# Reading an antibody interface with acylphosphatase

The starting design is an antibody Fv modelled against acylphosphatase.

Target: MIGSHISIYGEVQGSGFRSWAKEESLKLNLSGWARKASDGSIEIFVQGEQESVNSFISLCWDGPSFAHVDDVLAQDGQHDEGLVGFEIY

Starting design: VH: DVQLVESGGGLVQPGGSLRLSCTVSGITSGKYSVTWVRQAPGKGLEYIGYIDPSSSASYADSVKGRFTISKDTSKNTVYLQMNSLRAEDTAVYYCARGQKNYANFSLWGQGTLVTVSS VL: DIQMTQSPSTLSASVGDRVTITCQSSQNLGLLNGLSWYQQKPGKAPKLLIYWASNLQSGVPSRFSGSGSGTEFTLTISSLQPDDFATYYCAGGNDYSPLTFGQGTKLEIK

A model of the two together, with the target as the first chain:
């Protein structure tokens, strides 16, 4: 069980990225959240099994069909036992 | 498709300066990262520095204070400014794309040779 | 800084052999195991084979595999092919230290 903080750069806000992230996290049995950041990026936190977190990060390079992803930066994140579902902020 | 192309390599005297370019194609914003890696002739690979999507740069100790990385987002180009060059800076210089924290560079340029010699 | 110690420095092997290259880091590489393996042929840029210690990069043959965690990591080629004679590098990073490459393993035909 691990967590990751992910920043998505590109033409990504207004693309449905956060809803897409919720759908993909459900398929992978991940919990977490997504929000828009003031610098134009999308911030995502996911937690779950290591292979599922790795797969989610890889999927972020594609994103939803209206997104154009220029970079994905992931780092270790602290597991949050209180977080059960996936929240969009 | 994203591509990286290095340019600007050549022969330079010790103490001299040279600016390398890494042109990044296939991106839509100025929010991307690039890592510089070099390889001296017959030697292994050496991390040099990194510029993140917000244009914040970091450097290996071996080049800190002599090398500067910057980005011109209007040209989709990252620069490696090399000052106070020494013979040990002789290498092929690569730019690479991927996340440096995990050393997972899936995309590399062809490299550009820098020779520092009298 | 992270130091990556790779072994052996040179390995002689025949087509069909199983070969193993090891990499030891001076620091833990984090929960995502920030260890990658690269293949490099003369005059060419490195090619990513394995990332996050065990994930096979797209387009890389399944005879390549990676394992390990923390500070100790292994690249295995299950049945060596003629195209596999090259130099191999590990590279490691974490959130706190600059990334570093191992010094390389030259895999030569016996």
């Amino acid at each position: 069980m691990i967590g990751s903080h992910i920043s998505i750069y590109g033409e990504v806000q207004g693309s449905g990225f956060r809803s897409w992230a919720k759908e993909e996290s459900l398929k992978l049995n991940l919990s977490g959240w997504a929000r828009k950041a003031s610098d134009g990026s999308i911030e995502i936190f996911v937690q779950g099994e290591q292979e599922s977190v790795n797969s989610f990060i890889s999927l972020c390079w594609d994103g939803p069909s209206f997104a154009h992803v220029d970079d994905v930066l992931a780092q270790d994140g602290q597991h949050d036992e209180g977080l059960v579902g996936f929240e969009i902020y | 498709d994203v591509q990286l192309v290095e340019s600007g390599g050549g022969l330079v005297q010790p103490g001299g300066s040279l600016r390398l370019s890494c042109t990044v194609s296939g991106i839509t914003s100025g929010k991307y990262s690039v890592t510089w890696v070099r390889q001296a002739p017959g030697k292994g690979l050496e991390y040099i520095g990194y510029i993140d999507p917000s244009s914040s740069a970091s450097y290996a100790d071996s080049v800190k204070g002599r090398f500067t990385i910057s980005k011109d987002t209007s040209k989709n180009t990252v620069y490696l400014q090399m000052n106070s060059l020494r013979a040990e800076d002789t290498a092929v210089y690569y730019c690479a794309r991927g996340q440096k924290n995990y050393a997972n560079f899936s995309l590399w340029g062809q490299g550009t040779l820098v020779t520092v010699s009298s | 800084d992270i130091q990556m110690t790779q072994s052996p420095s040179t390995l002689s092997a025949s087509v069909g052999d199983r070969v193993t290259i090891t990499c030891q880091s001076s620091q833990n590489l984090g929960l995502l195991n920030g260890l990658s393996w690269y293949q490099q042929k003369p005059g060419k840029a490195p090619k990513l084979l394995i990332y996050w210690a065990s994930n096979l990069q797209s387009g890389v043959p399944s005879r390549f595999s990676g394992s390990g965690s923390g500070t100790e990591f292994t690249l295995t080629i299950s049945s060596l092919q003629p195209d596999d004679f090259a130099t191999y590098y590990c590279a490691g990073g974490n959130d706190y230290s600059p990334l570093t490459f191992g010094q390389g393993t030259k895999l030569e035909i016996k």

Binder residues carry H: (heavy) or L: (light), numbered sequentially along each chain; target residues have no prefix. The heavy loops lie along the target's Asp70–Ala74 strand and reach Tyr9, Glu11 and His68. The light chain meets Ile2, Asp76 and the helix bearing Asn54 and Ile57.

All structures and changes in binding here are computed, not measured. Each variant is compared with the reference, the best design so far.

## Variant 1

Q: H:Ser33 hydrogen-bonds to Asp71, and H:Arg97 to the Asp70 backbone. Is H:S33D/H:R97E predicted to be affinity-enhancing, affinity-reducing or affinity-neutral?

A: Strongly affinity-reducing. No reliable pose emerges. Two added carboxylates facing two aspartates probably cause repulsion, though neither substitution is tested alone.

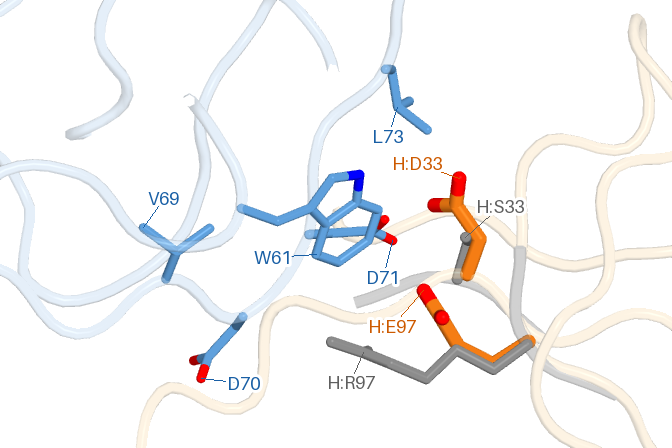
H:S33D/H:R97E overlaid on the reference pose near Asp70 and Asp71, with old side chains gray, new ones orange and target residues blue. Each close-up shows one of several predicted models, with close polar atoms joined by dashes; only those that persist from model to model count as bonds in the text.

## Variant 2

Q: H:Ser29 hydrogen-bonds to Asp70 through both backbone and side chain. Is predicted binding impaired by H:S29P?

A: Yes, severely, and the pose becomes uncertain. Proline has neither a backbone NH nor a hydroxyl to offer Asp70, which likely explains the loss.

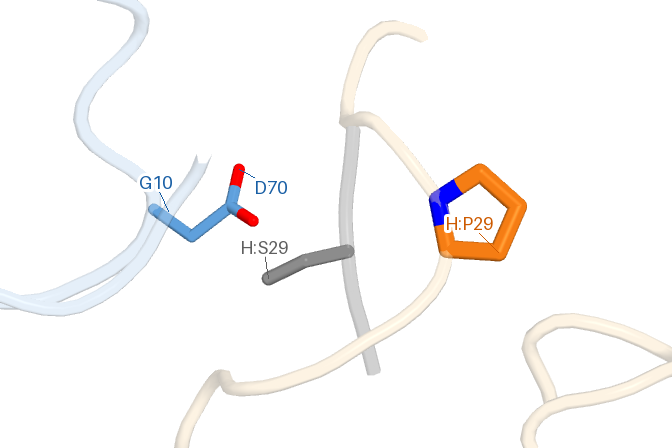
H:S29P with Gly10 and Asp70.

## Variant 3

Q: H:Tyr102 grazes Ala74–Asp76, while L:Trp52 rests on Asn54 and Ile57. How does H:Y102V/L:W52L alter the modelled interaction?

A: It leaves it about as strong, so the reference stays. H:Val102 makes only glancing contact, and L:Leu52 keeps Asn54 but loses Ile57. In possible compensation, the L:Leu31 backbone bonds to Gln50 and L:Leu32 shifts from Ile2 to Ala74 and Gln75.

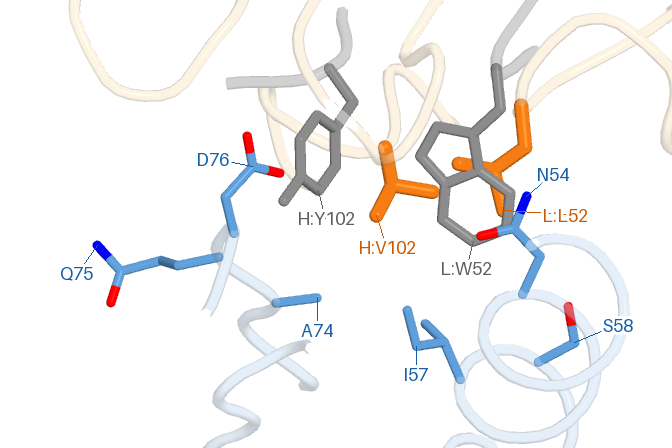
H:Y102V/L:W52L with Asn54, Ile57 and Ala74–Asp76.

## Variant 4

Q: L:Leu31 touches Ile2 and bonds through its backbone to Asp76. L:Asp95 bonds to the Asp76 backbone, close to a like charge. Which predicted category fits L:L31R/L:D95F?

A: Affinity-reducing. L:Arg31 keeps Ile2 and bonds to the Gly77 backbone, while L:Phe95 lies against Gln75. Losing both hydrogen bonds to Asp76 may outweigh any relief of charge repulsion.

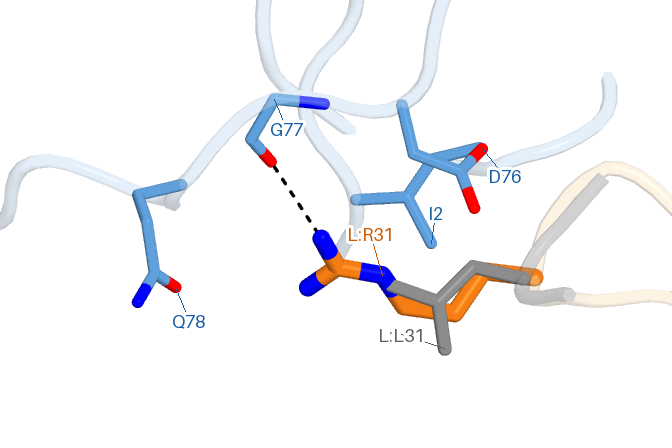
L:L31R with Ile2, Asp76 and Gly77.

## Variant 5

Q: L:Asn55, in CDR-L2, only brushes Asn54. Does L:N55T impair computed binding?

A: Not at all; it is enhanced, and this variant becomes the reference. L:Thr55 is just as peripheral, so its own contacts do not explain the gain. H:Tyr102 acquires a hydrogen bond to the Gln75 backbone, suggesting an indirect effect.

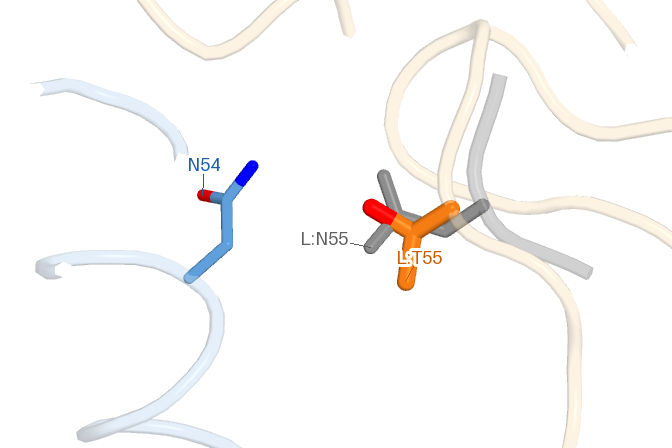
L:N55T with Asn54.

## Variant 6

Q: H:Ser29 now touches Gly10 as well as bonding to Asp70, and H:Pro53 sits against Tyr9, Asp71 and Leu73. What does H:S29Y/H:P53G do to the predicted interaction?

A: It is greatly diminished, with no dependable pose. Tyrosine may be too large for the serine's site, and glycine gives up proline's rigidity and packing surface. Either could be responsible.

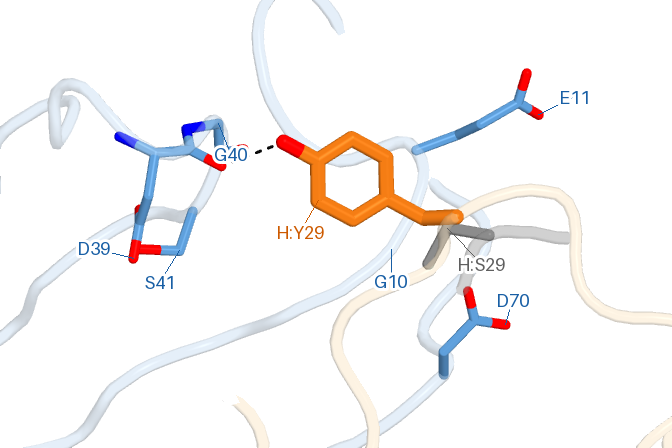
H:S29Y with Gly10, Glu11 and Asp70.

## Variant 7

Q: H:Ile27 leans on Asp70, the hydrogen-bond partner of H:Ser29. How would you categorise the expected effect of H:I27Y/H:S29R?

A: Strongly affinity-reducing. H:Tyr27 still touches Asp70. H:Arg29 lies against Gly10 and Glu11 and keeps the backbone bond to Asp70, but the side-chain bond disappears, as does the H:Tyr102 bond to Gln75. Positive charge seems a poor substitute for a small, well-placed hydroxyl, although H:I27Y may share the cost.

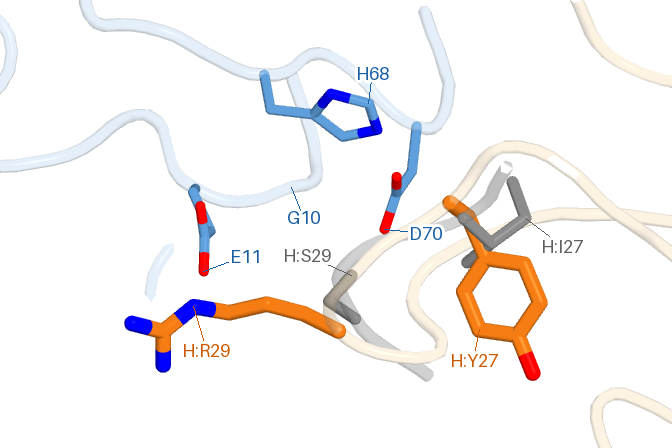
H:I27Y/H:S29R with Gly10, Glu11 and Asp70.

## Variant 8

Q: H:Tyr102 contacts Ala74 and bonds to the backbone of Ala74 and Gln75; L:Gly30 scarcely reaches Asp76. Is modelled binding impaired by H:Y102L/L:G30L?

A: No, it improves, and both substitutions enter the reference. H:Leu102 gives up the hydrogen bonds and merely grazes Ala74, but L:Leu30 and L:Leu31 now press against Asp76, and H:Gln99 against Leu73. The added packing plausibly outweighs the lost bonds.

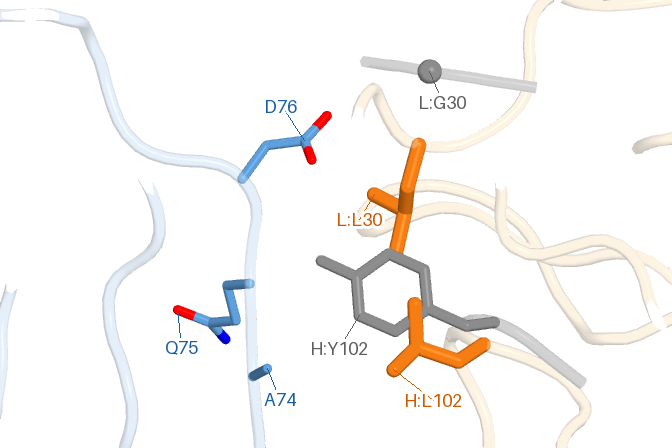
H:Y102L/L:G30L with Ala74, Gln75 and Asp76.

## Variant 9

Q: L:Leu32 now rests on Ile57, and L:Trp52 on Asn54 and Ile57. How does L:L32K/L:W52N change the computed interaction?

A: It is sharply diminished. L:Lys32 touches Ile2 and forms a salt bridge with Asp76, and L:Asn52 hydrogen-bonds to Asn54. Both leave Ile57, however, and L:Leu30 loses its Asp76 contact. The new polar bonds apparently cannot replace hydrophobic cover on the helix.

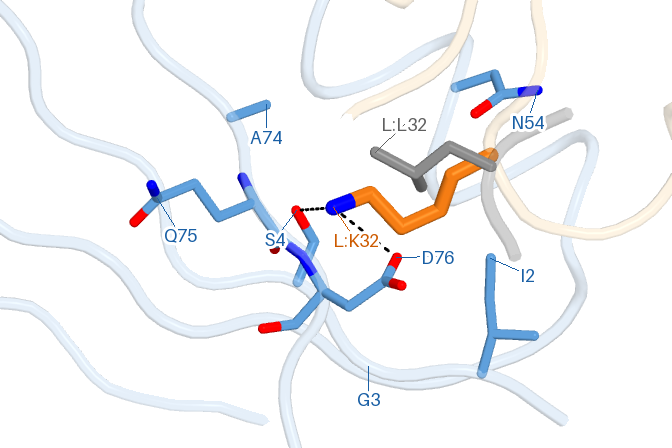
L:L32K with Ile2, Asn54 and Asp76.

## Variant 10

Q: L:Leu31 packs against Asp76 and bonds to it through its backbone; L:Asn94 has no stable target contact. Does the prediction for L:L31Y/L:N94Y enhance, reduce or preserve affinity?

A: It greatly reduces it. L:Tyr31 stays against Asp76 but trades the backbone bond for a bond to Ser4. L:Tyr94 makes no lasting contact, and L:Asp95 loses its packing on Gln75. The larger rings may disturb these loops.

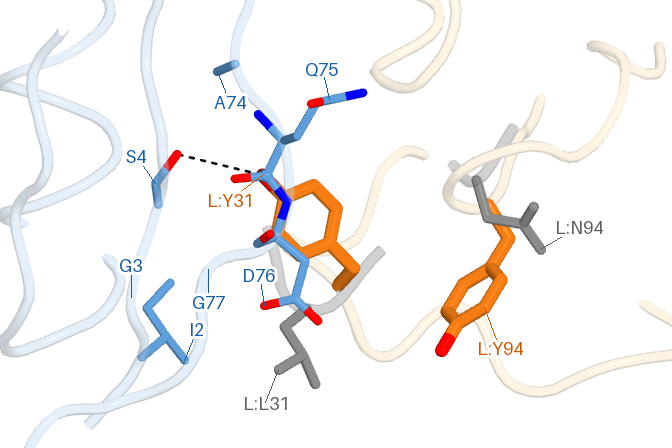
L:L31Y/L:N94Y with Ser4, Gln75 and Asp76.

## Variant 11

Q: H:Gln99, in CDR-H3, lies against Leu73 and Ala74, and L:Leu30 against Asp76. Is binding expected to suffer with H:Q99E/L:L30G?

A: Yes, it is impaired. H:Glu99 only skims Trp61 and Val72–Ala74, and L:Gly30 hardly meets Asp76. A charge probably suits this nonpolar patch poorly, but removing the leucine may also contribute.

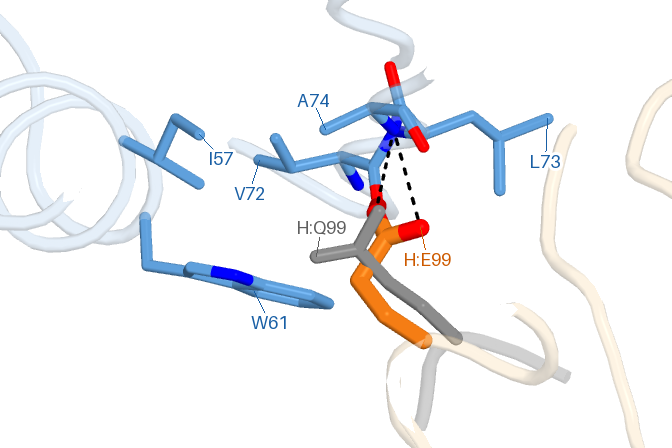
H:Q99E with Trp61, Val72, Leu73 and Ala74.

## Variant 12

Q: Starting again from H:Gln99 against Leu73 and Ala74, how does H:Q99W alter the predicted interaction?

A: It is greatly diminished. H:Trp99 touches Leu73 and Gln75 and bonds to the Ala74 backbone, contacts that do not explain so large a loss. The rigid ring may fit the space badly.

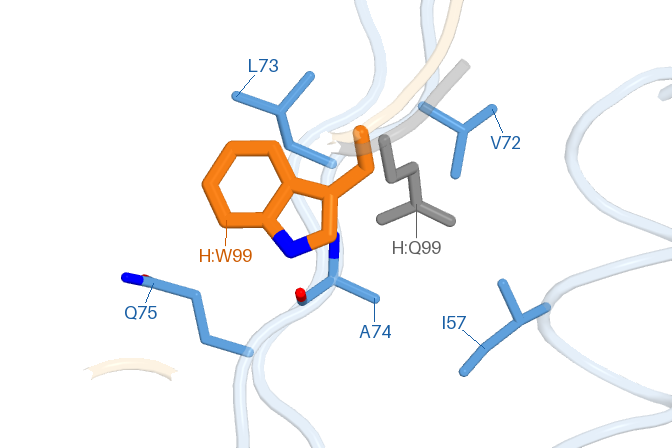
H:Q99W with Leu73, Ala74 and Gln75.

## Variant 13

Q: H:Gln99 contacts Leu73 and Ala74, while H:Leu102 just brushes Ala74. Into which predicted category does H:Q99M/H:L102F fall?

A: Affinity-enhancing, and the pair joins the reference. H:Met99 spans Ile57, Trp61, Val72, Leu73 and Ala74. H:Phe102 settles on Ala74, and H:Asn101 bonds to that residue's backbone, although L:Leu31 loses its bond to Asp76. Flexible, nonpolar methionine seems well matched to the patch between helix and strand, but its contribution cannot be separated from phenylalanine's.

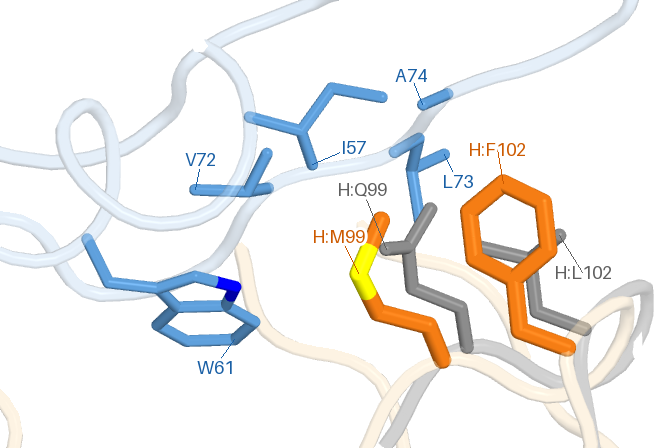
H:Q99M/H:L102F with Ile57, Trp61 and Val72–Ala74.

## Variant 14

Q: H:Tyr50 grazes Leu73, and L:Leu31 now only skims Ile2, Gln50 and Asp76. Does H:Y50L/L:L31M impair predicted binding?

A: Yes, severely. L:Met31 packs against Ile2 and Gln50, but H:Leu50 has no stable target contact, and H:Met99 loses Trp61, Leu73 and Ala74. One or both original residues may help position CDR-H3 despite hardly touching the target.

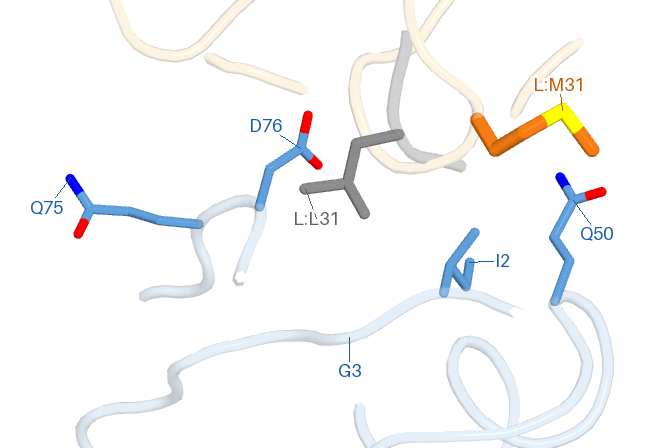
L:L31M with Ile2, Gln50 and Asp76.

## Variant 15

Q: H:Phe102 rests on Ala74; H:Asn104 makes no consistent target contact. What does H:F102Y/H:N104S do to the modelled interaction?

A: Its strength is essentially unaltered, and the reference stands. H:Tyr102 keeps Ala74, and H:Ser104 stays clear of the target, so the added hydroxyl shows no evident benefit. H:Met99 loses its packing on Val72–Ala74, which the contacts leave hard to reconcile with the neutral outcome.

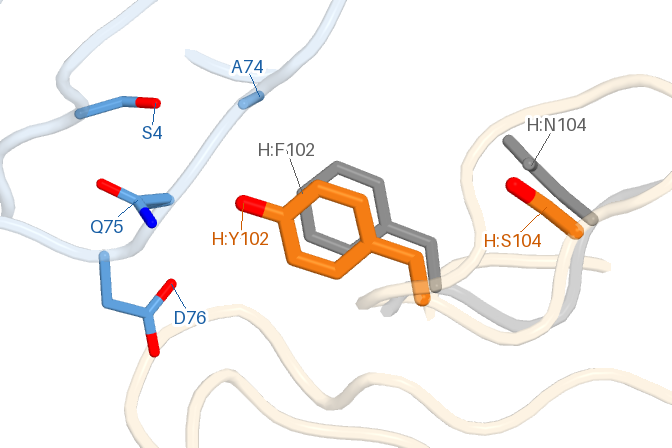
H:F102Y/H:N104S with Ala74, Gln75 and Asp76.

## What this target wants

The best design is variant 13, which differs from the start by H:Q99M/H:Y102F/L:G30L/L:N55T. It has a confidently modelled interface and is predicted to bind far better.

Final design: VH: DVQLVESGGGLVQPGGSLRLSCTVSGITSGKYSVTWVRQAPGKGLEYIGYIDPSSSASYADSVKGRFTISKDTSKNTVYLQMNSLRAEDTAVYYCARGMKNFANFSLWGQGTLVTVSS VL: DIQMTQSPSTLSASVGDRVTITCQSSQNLLLLNGLSWYQQKPGKAPKLLIYWASTLQSGVPSRFSGSGSGTEFTLTISSLQPDDFATYYCAGGNDYSPLTFGQGTKLEIK

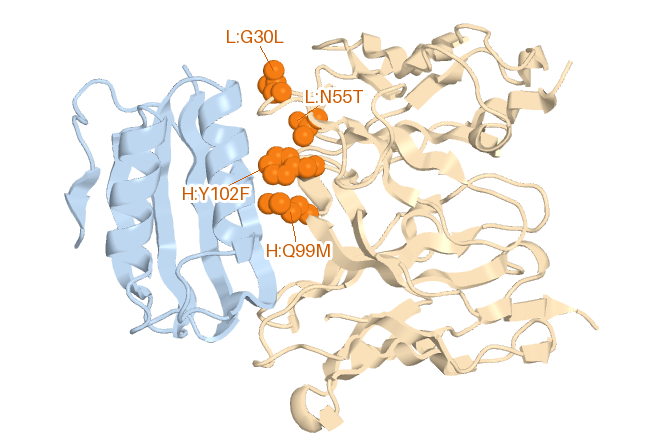
The final complex, with the target pale blue, the binder pale orange and side chains that differ from the start as orange spheres.

At Asp70 and Asp71, the predictions favor keeping the hydrogen bonds from H:Thr28, H:Ser29, H:Ser33 and H:Arg97, with H:Pro53 packed alongside. Every variant replacing H:Ser29 fares far worse, as does the one adding acidic residues here.

Between helix and strand, they favor flexible, nonpolar H:Met99 over glutamate or tryptophan, beside phenylalanine or tyrosine at H:102. On the light chain, they favor hydrophobic residues at L:32 and L:52, and keeping L:Leu31 and the L:Asp95 bond to Asp76. L:Thr55 and L:Leu30 arrive with predicted gains, though neither is a firm contact in the final model.

Most of these preferences rest on paired substitutions and remain tentative. They argue against crowding the polar anchor, trading hydrophobic packing for a salt bridge, and assuming that a residue with little target contact is free to change.